The starting design was an antibody Fv directed at a STAS/SEC14 domain-containing protein from Pontiella. Nothing was tested at the bench: all structures and all effects on binding were a model's predictions.

Target: MYHIHENPDHLLVEFRRDFDYPMIQTIIHHETTMLEYPATNDIWLIGTHHADIRLGELESMVQEFQCRCPKDATRTKTAVVCDQGLTQAVIELWMAEAQKRVAFEMRMFKTLEEAEGWLGVAVAEVA

Starting design: VH: QVQLVQSGAEVKKPGESLKISCKGSGYTFTNNGIGWVRQKPGKGLEWVGIIFPGRSFTRYSPSFQGLVTFSADKSSSTAYLQWSSLQASDTAIYYCARLMPGDNRNAFDVWGQGTTVTVSS VL: QSVLTQPPSASGTPGQRVTISCSGGSSNIGSNDVNWYQQLPATAPKLLIYNNDERPSGVSDRFSGSKSGTSASLAISGLQSVDEADYFCAARDETDIQILFGGGTKLTVL

The predicted pose of the binder on its target:
């Protein structure tokens, strides 16, 4: 399971379990069919969840992302927050290949705070 | 309290231009999309499209693409709907509505009172 | 398809339970949440149900919603004369990324 939080200046994709390729397909489909897409930055908050993704699926993941992303989304940024060593390595391989094929910038961080800083977004307001 | 207040009724002739307004108050205007919805006399609701003022982004319904233009003025918290050349078939009530924030929501939680546009020769 | 299918009318007597159906396809209701709007005579629409079954603050618990497959249903229990209105379903459509409304259902009480 996952949730997409619609903040004023970015989307936050919160992972709520370990994930596989079908879950990534579902997230990409969901995000790219939202009314405000592609005009928004996003954070993929994986945290410590594990990837159940085979190396043979990485090319399919890149193709899926490329097919659903408009080529003119050059001003958006996608931050990936991951603090799990094996998952981090898998995602880094995916990001390295995806970055060659998409116009927007992708970057990985260990903490949500670092990702928010890179996007230049505010932390949630104190009530 | 969150409110959307629309400009008053308009009576126009075919070929004339028109710009109607929707002023938001009681919330941070740039946090939400503002949708436009048309209702022809005796008919149902039709989505015209949406503007996201905080992201300078618009999305039009396929049926309205090229027929209307959305804009917004962040400093006055006002969204606009405009036509360059009205047709008699544009006669309708036009509502603005705020897109509800939150996960997977595509609901409009606050509606303006509507602006009646009458286009006749 | 640019509209969701609703019956054009529904009726009931005070105290009864009435349901209004909304039918769509896999690219809208099948994949996205359904919202419901009430439009009282000569007024703006009002959000009644969102995310299939959730009520905004101030909406009576007599109103409930559900979704199954590509169809949704609005139920009104304990029907009252003030419930006489038009009811519209809505859902995001993913084929042409837009909001679709149903054609509307005129509910008559009595």
């Amino acid at each position: 399971m996952y949730h997409i939080h619609e903040n004023p200046d970015h989307l936050l994709v919160e992972f709520r379990r370990d994930f596989d390729y079908p879950m990534i397909q579902t997230i990409i489909h969901h995000e790219t069919t939202m009314l405000e897409y592609p005009a928004t930055n996003d954070i993929w908050l994986i945290g410590t969840h594990h990837a159940d993704i085979r190396l043979g699926e990485l090319e399919s993941m890149v193709q899926e992302f490329q097919c659903r992303c408009p080529k003119d989304a050059t001003r958006t940024k996608t931050a990936v927050v991951c603090d799990q060593g094996l998952t981090q390595a898998v995602i880094e391989l995916w990001m390295a290949e995806a970055q060659k094929r998409v116009a927007f910038e992708m970057r990985m961080f260990k903490t949500l705070e670092e990702a928010e800083g890179w996007l230049g977004v505010a932390v949630a307001e104190v009530a | 309290q969150v409110q959307l207040v629309q400009s008053g009724a308009e009576v126009k002739k075919p070929g004339e231009s028109l710009k109607i307004s929707c002023k938001g108050s009681g919330y941070t205007f740039t946090n939400n999309g503002i949708g436009w919805v048309r209702q022809k006399p005796g008919k149902g609701l039709e989505w015209v499209g949406i503007i996201f003022p905080g992201r300078s982004f618009t999305r039009y319904s396929p049926s309205f693409q090229g027929l209307v233009t959305f804009s917004a003025d962040k400093s006055s918290s006002t969204a606009y709907l405009q036509w360059s050349s009205l047709q008699a078939s544009d006669t309708a009530i036009y509502y603005c509505a705020r897109l509800m924030p939150g996960d997977n929501r595509n609901a409009f939680d606050v509606w303006g009172q509507g602006t009646t546009v009458t286009v006749s020769s | 398809q640019s509209v969701l299918t609703q019956p054009p009318s529904a009726s009931g007597t005070p105290g009864q339970r009435v349901t209004i159906s909304c039918s769509g396809g896999s690219s809208n209701i099948g994949s996205n949440d359904v919202n419901w709007y009430q439009q009282l005579p000569a007024t703006a629409p009002k959000l009644l149900i969102y995310n299939n079954d959730e009520r905004p603050s101030g909406v009576s618990d007599r109103f409930s919603g559900s979704k199954s497959g590509t169809s949704a249903s609005l139920a009104i229990s304990g029907l009252q004369s003030v419930d006489e209105a038009d009811y519209f379903c809505a859902a995001r459509d993913e084929t042409d990324i837009q909001i679709l409304f149903g054609g509307g259902t005129k509910l008559t009480v009595l």

Binder residues are marked HC (heavy chain) or LC (light chain) and numbered sequentially along each chain, not by an antibody scheme.

Target Leu35, in a loop following a helix, lay among HC Trp47, Phe52 and Arg59 and LC Ile97 and Ile99. CDR-H2 ran along this loop as far as target Thr40. In CDR-H3, HC Asp103 hydrogen-bonded to His3 and His5 on a target strand, and HC Asn104 to His30 on the helix. From CDR-L3, LC Arg92 and Glu94 reached the same helix at Thr33 and His29.

The first variant, HC F57I, was predicted to bind worse than the starting design. The phenylalanine, in CDR-H2, had rested against target Glu36, Pro38 and Ala39. With isoleucine the complex could not be modelled reliably; a branched side chain may have covered this loop less well than a flat ring.

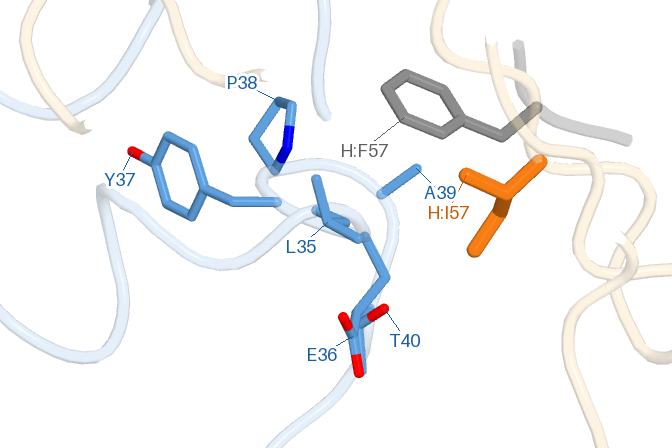
HC F57I beside target Leu35 to Thr40, with the old side chain in gray, the new one in orange and target residues in blue. These views use one predicted model apiece and draw its polar contacts as dashes; some don't hold up in repeat predictions, and the text doesn't count them.

HC F52V, also in CDR-H2, scored far below the starting design. The ring had touched target Leu35 and Glu36. The much shorter valine probably could not span them, although the variant's position was too uncertain to tell.

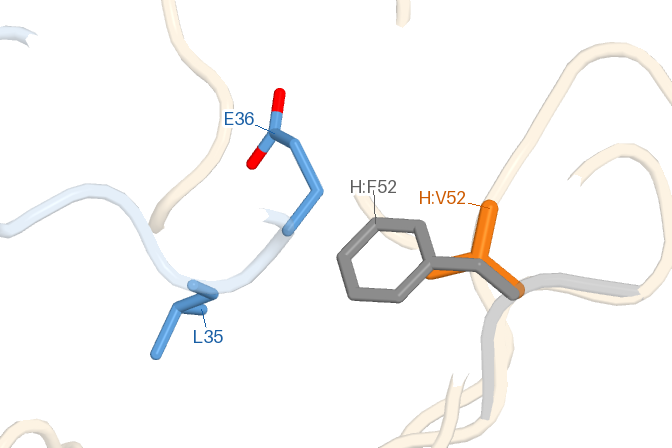
HC F52V laid onto the earlier pose, with target Leu35 and Glu36.

With HC F57R, predicted binding was weaker, and again no dependable pose emerged. Arginine could in principle pair with target Glu36, but a flexible, charged side chain apparently did not replace the ring's packing.

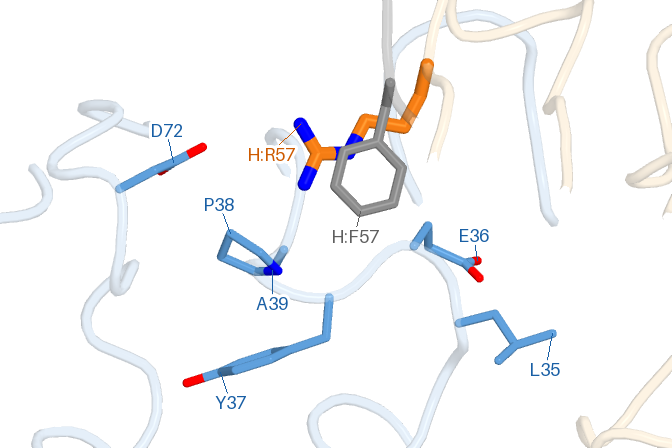
HC F57R with target Leu35 to Ala39 and Asp72.

The CDR-H3 double mutation HC L99V and G102L gave a far poorer predicted binder. HC Leu99 had only grazed target Leu35, and HC Gly102 target Glu6. Replacing glycine may have crowded or strained the loop, but the variant could not be placed with confidence, and neither mutation was tested alone.

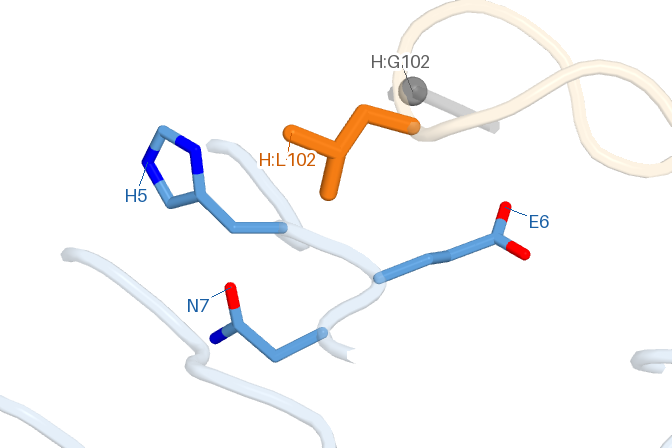
HC G102L laid onto the earlier pose, with target His5, Glu6 and Asn7.

HC R55L was predicted to bind better than the starting design and became the current lead. This CDR-H2 arginine had formed a salt bridge with target Glu36 and a hydrogen bond to the backbone of target Asn7. Leucine gave up both but still lay against Glu36 and Thr40. Exposed polar bonds often repay little of the cost of shedding water and fixing a long side chain, which may explain why nonpolar packing served better.

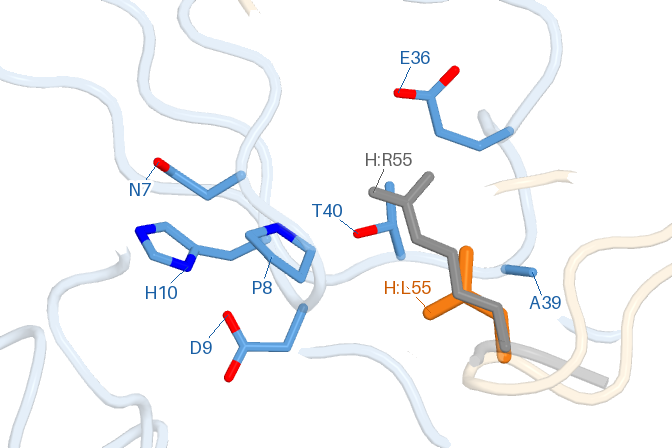
HC R55L with target Asn7 to His10, Glu36, Ala39 and Thr40.

Next door, HC G54R scored above the current lead and was carried forward with R55L. Glycine had made no consistent contact, whereas arginine reached target Pro8 and Asp9. The added surface probably helped, and a positive charge suits the neighbourhood of an aspartate, although no salt bridge was seen.

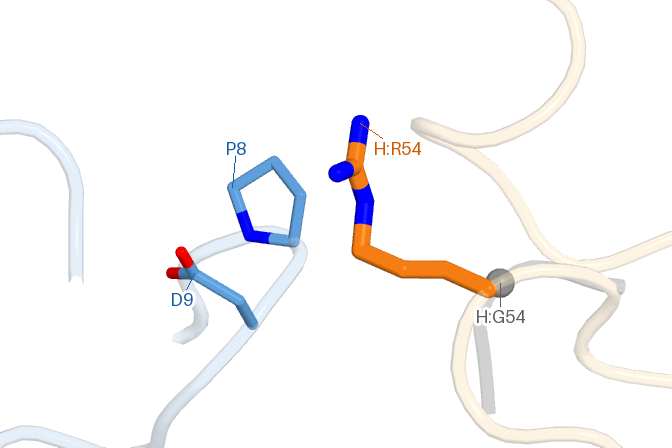
HC G54R with target Pro8 and Asp9.

In CDR-H1, HC N31L weakened predicted binding. Asparagine and leucine both leaned on target Pro8, so the contacts did not explain the difference.

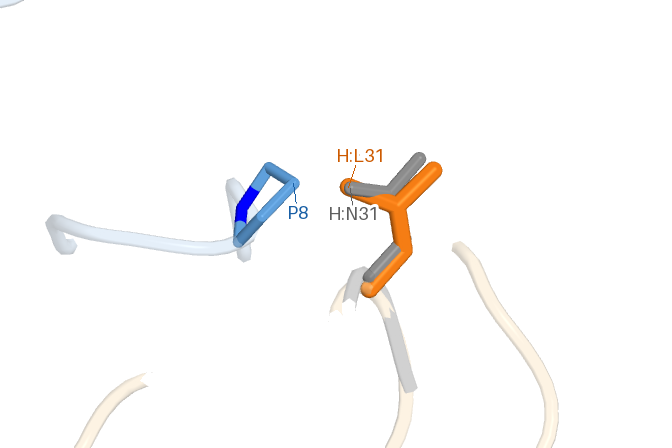
HC N31L with target Pro8.

HC N104G was a poorer predicted binder than the current lead, in which the backbone of this CDR-H3 asparagine hydrogen-bonded to target Glu6. Glycine made no lasting contact, and HC Asp103 also lost its bond to the Glu6 backbone. Since glycine can form backbone bonds too, the likely cause was a looser loop that no longer held them in position.

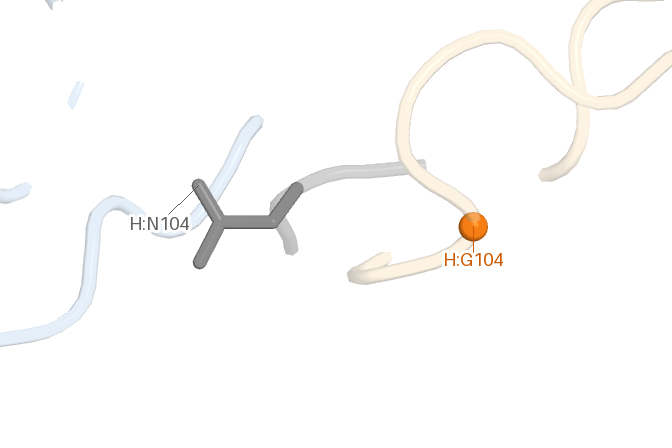
HC N104G, with the old binder laid onto the new pose and no target residue near enough to draw.

HC L55N scored below the current lead. Leucine had been lying against target Glu36, Ala39 and Thr40; asparagine exchanged this for a hydrogen bond to the Ala39 backbone, while HC Arg59 gained one to the backbone of target Tyr37. As in the comparison with arginine, extra polar bonds seemed worth less here than a nonpolar side chain.

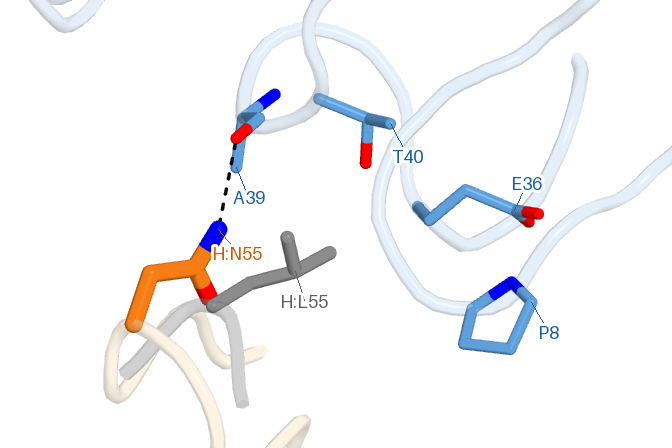
HC L55N with target Pro8, Glu36, Ala39 and Thr40.

Predicted binding was far weaker with HC R59L. This CDR-H2 arginine had both pressed against target Leu35 and hydrogen-bonded to its backbone. A leucine side chain cannot donate that bond, a plausible reason for the loss, though the model found no reliable arrangement for the variant.

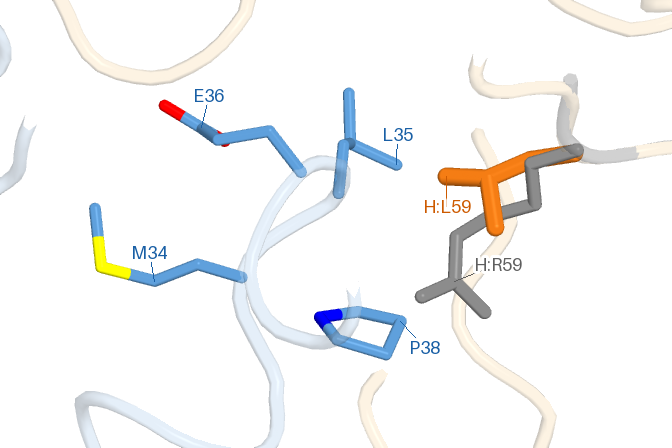
HC R59L laid onto the earlier pose, with target Met34, Leu35, Glu36 and Pro38.

HC F52L was predicted to bind far worse than the current lead. Leucine kept the contact with target Glu36 but not with Leu35. HC Phe57 also came away from target Pro38, and LC Arg92 lost a bond to target Thr33. New contacts, from HC Ile50 to target Leu35 and from HC Arg59 to the target Tyr37 backbone, did not compensate. Together with the valine result, this suggested that the position needed the size and shape of the ring as well as hydrophobicity.

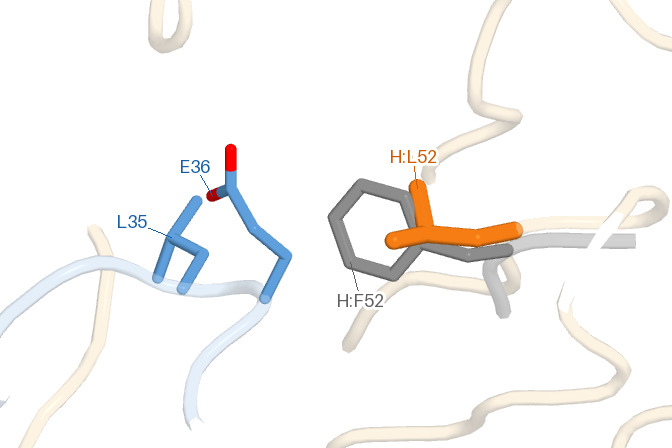
HC F52L with target Leu35 and Glu36.

A variant combining HC R105L in CDR-H3 with LC R92K in CDR-L3 was a better predicted binder, and both mutations joined the current lead. HC residue 105 only brushed target Glu6 before and after. LC Lys92 kept the bond to the target Thr33 backbone and the contact with Leu35, but lacked arginine's bond to the Thr33 side chain. Elsewhere, HC Arg59 gained a bond to the target Tyr37 backbone and HC Leu99 closed onto target Leu35. The fit around that loop may thus have tightened, but the gain could not be assigned to either mutation.

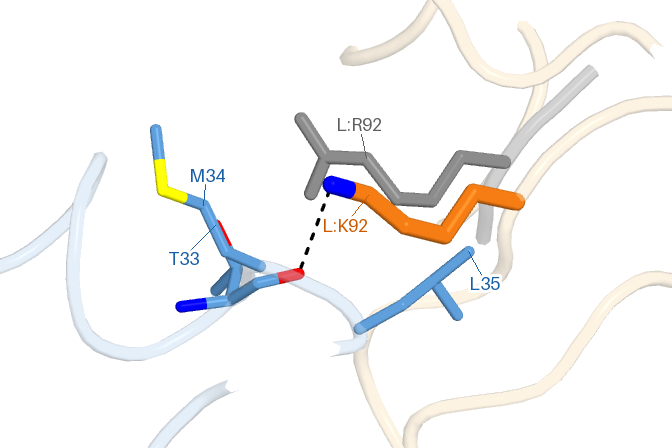
LC R92K with target Thr33, Met34 and Leu35.

HC N104S scored below this new lead. Serine preserved both the backbone bond to target Glu6 and the bond to target His30, so its own contacts offered no explanation. The effect may have been indirect: HC Arg59 lost its bond to the target Tyr37 backbone, and LC Lys92 its contact with target Leu35.

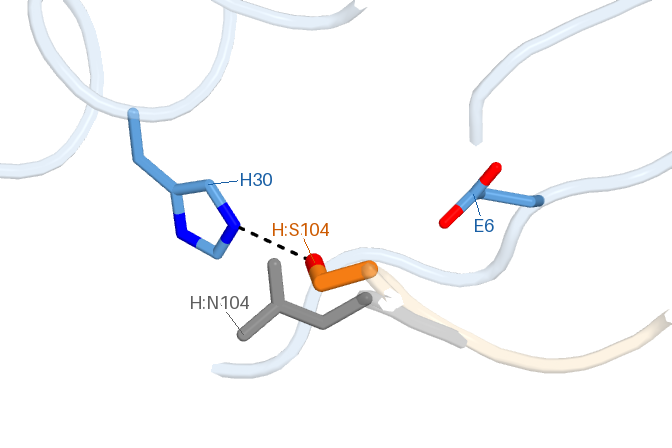
HC N104S with target Glu6 and His30.

HC F57N was predicted to bind worse. In the current lead the ring covered target Glu36 through Ala39, whereas asparagine bonded to the Glu36 backbone and rested only on Ala39. HC Leu55 also lost its packing, and HC Asp103 came close to the like charge of target Glu6. The ring, now preferred over aliphatic, charged and polar replacements, seemed both to cover the target loop and to support its own neighbour.

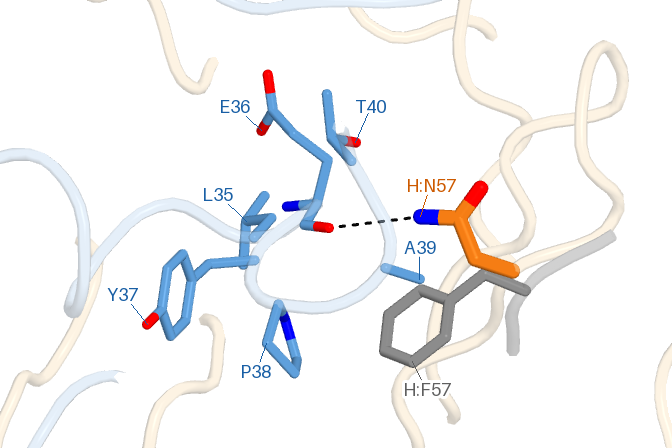
HC F57N with target Leu35 to Thr40.

LC K92V produced a far poorer predicted binder, with no trustworthy pose. Lysine had bonded to the backbone of target Thr33 while lying along Leu35. Arginine could do the same, but valine lacks both the reach and the donor group, which probably accounted for the result.

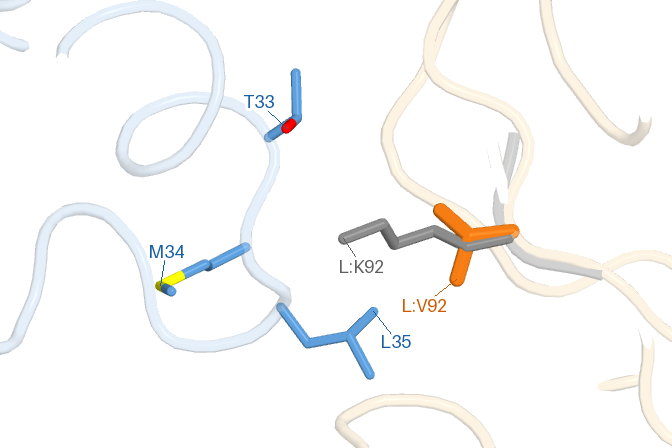
LC K92V laid onto the earlier pose, with target Thr33, Met34 and Leu35.

With HC I50V in CDR-H2, predicted binding was weaker. Isoleucine had only skimmed target Leu35, and valine made no regular contact. HC Leu99 lost its packing on target Leu35, HC Asp103 its packing on target His5, and HC Arg59 its bond to the target Tyr37 backbone. Isoleucine's extra carbon may have helped to position the surrounding residues.

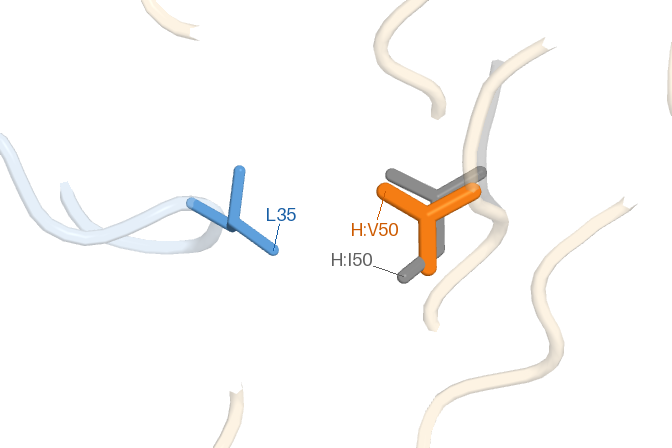
HC I50V with target Leu35.

HC D103N together with LC E94G scored far below the current lead. HC Asn103 held on to target His3 but lost aspartate's contacts with His5 and the Glu6 backbone. LC Gly94 lost the bond to target His29 and scarcely reached Thr33. The binder shifted, taking HC Trp47 and Leu99 off target Leu35 and breaking the bond from HC Arg59 to the target Tyr37 backbone. The two carboxylates may have helped orient the binder through the target's histidines, but their separate contributions remained unknown.

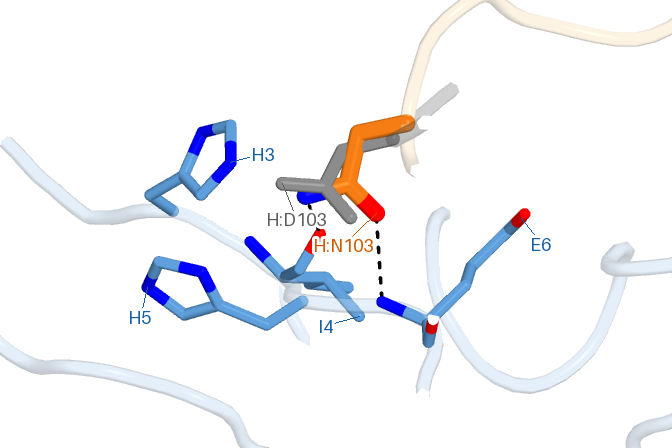
HC D103N with target His3, Ile4, His5 and Glu6.

The best design overall carried HC G54R, R55L and R105L and LC R92K. It was predicted to bind far better than the starting design, and its interface was modelled with confidence.

Final design: VH: QVQLVQSGAEVKKPGESLKISCKGSGYTFTNNGIGWVRQKPGKGLEWVGIIFPRLSFTRYSPSFQGLVTFSADKSSSTAYLQWSSLQASDTAIYYCARLMPGDNLNAFDVWGQGTTVTVSS VL: QSVLTQPPSASGTPGQRVTISCSGGSSNIGSNDVNWYQQLPATAPKLLIYNNDERPSGVSDRFSGSKSGTSASLAISGLQSVDEADYFCAAKDETDIQILFGGGTKLTVL

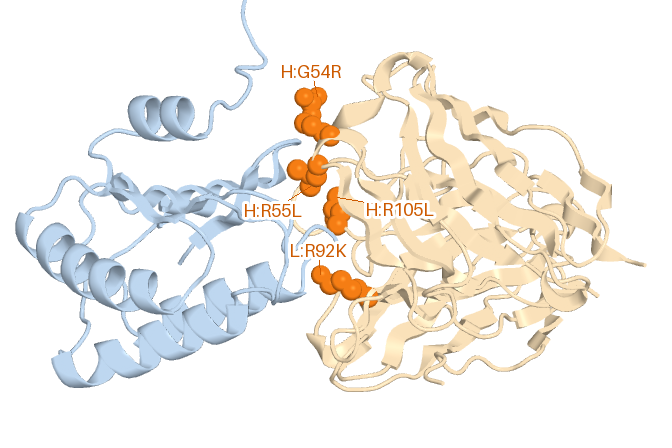
The final complex, with the target in pale blue, the binder in pale orange and the side chains that differ from the start as orange spheres.

The predictions favored a binder that enclosed target Leu35 in nonpolar surface, supplied by HC Trp47, Phe52 and Leu99 and LC Ile97 and Ile99, with HC Ile50 nearby. Beside these they favored long hydrogen-bond donors to the target backbone: arginine at HC 59, and lysine or arginine at LC 92. Target Glu36 to Thr40 was best covered by aromatic rings at HC 52 and 57 and leucine at HC 55, while arginine at HC 54 extended the interface to target Pro8 and Asp9. The target's histidines and Glu6 were met by polar residues, namely HC Asn104 and the acidic HC Asp103 and LC Glu94, the last two tested only together.

The predictions argued against replacing either ring, exchanging the long donors for aliphatic side chains, shrinking HC 50 or 104, or removing both acids. Leucine at HC 31 and the paired changes at HC 99 and 102 were also disfavored, as was trading packing at HC 55 or 57 for a new hydrogen bond.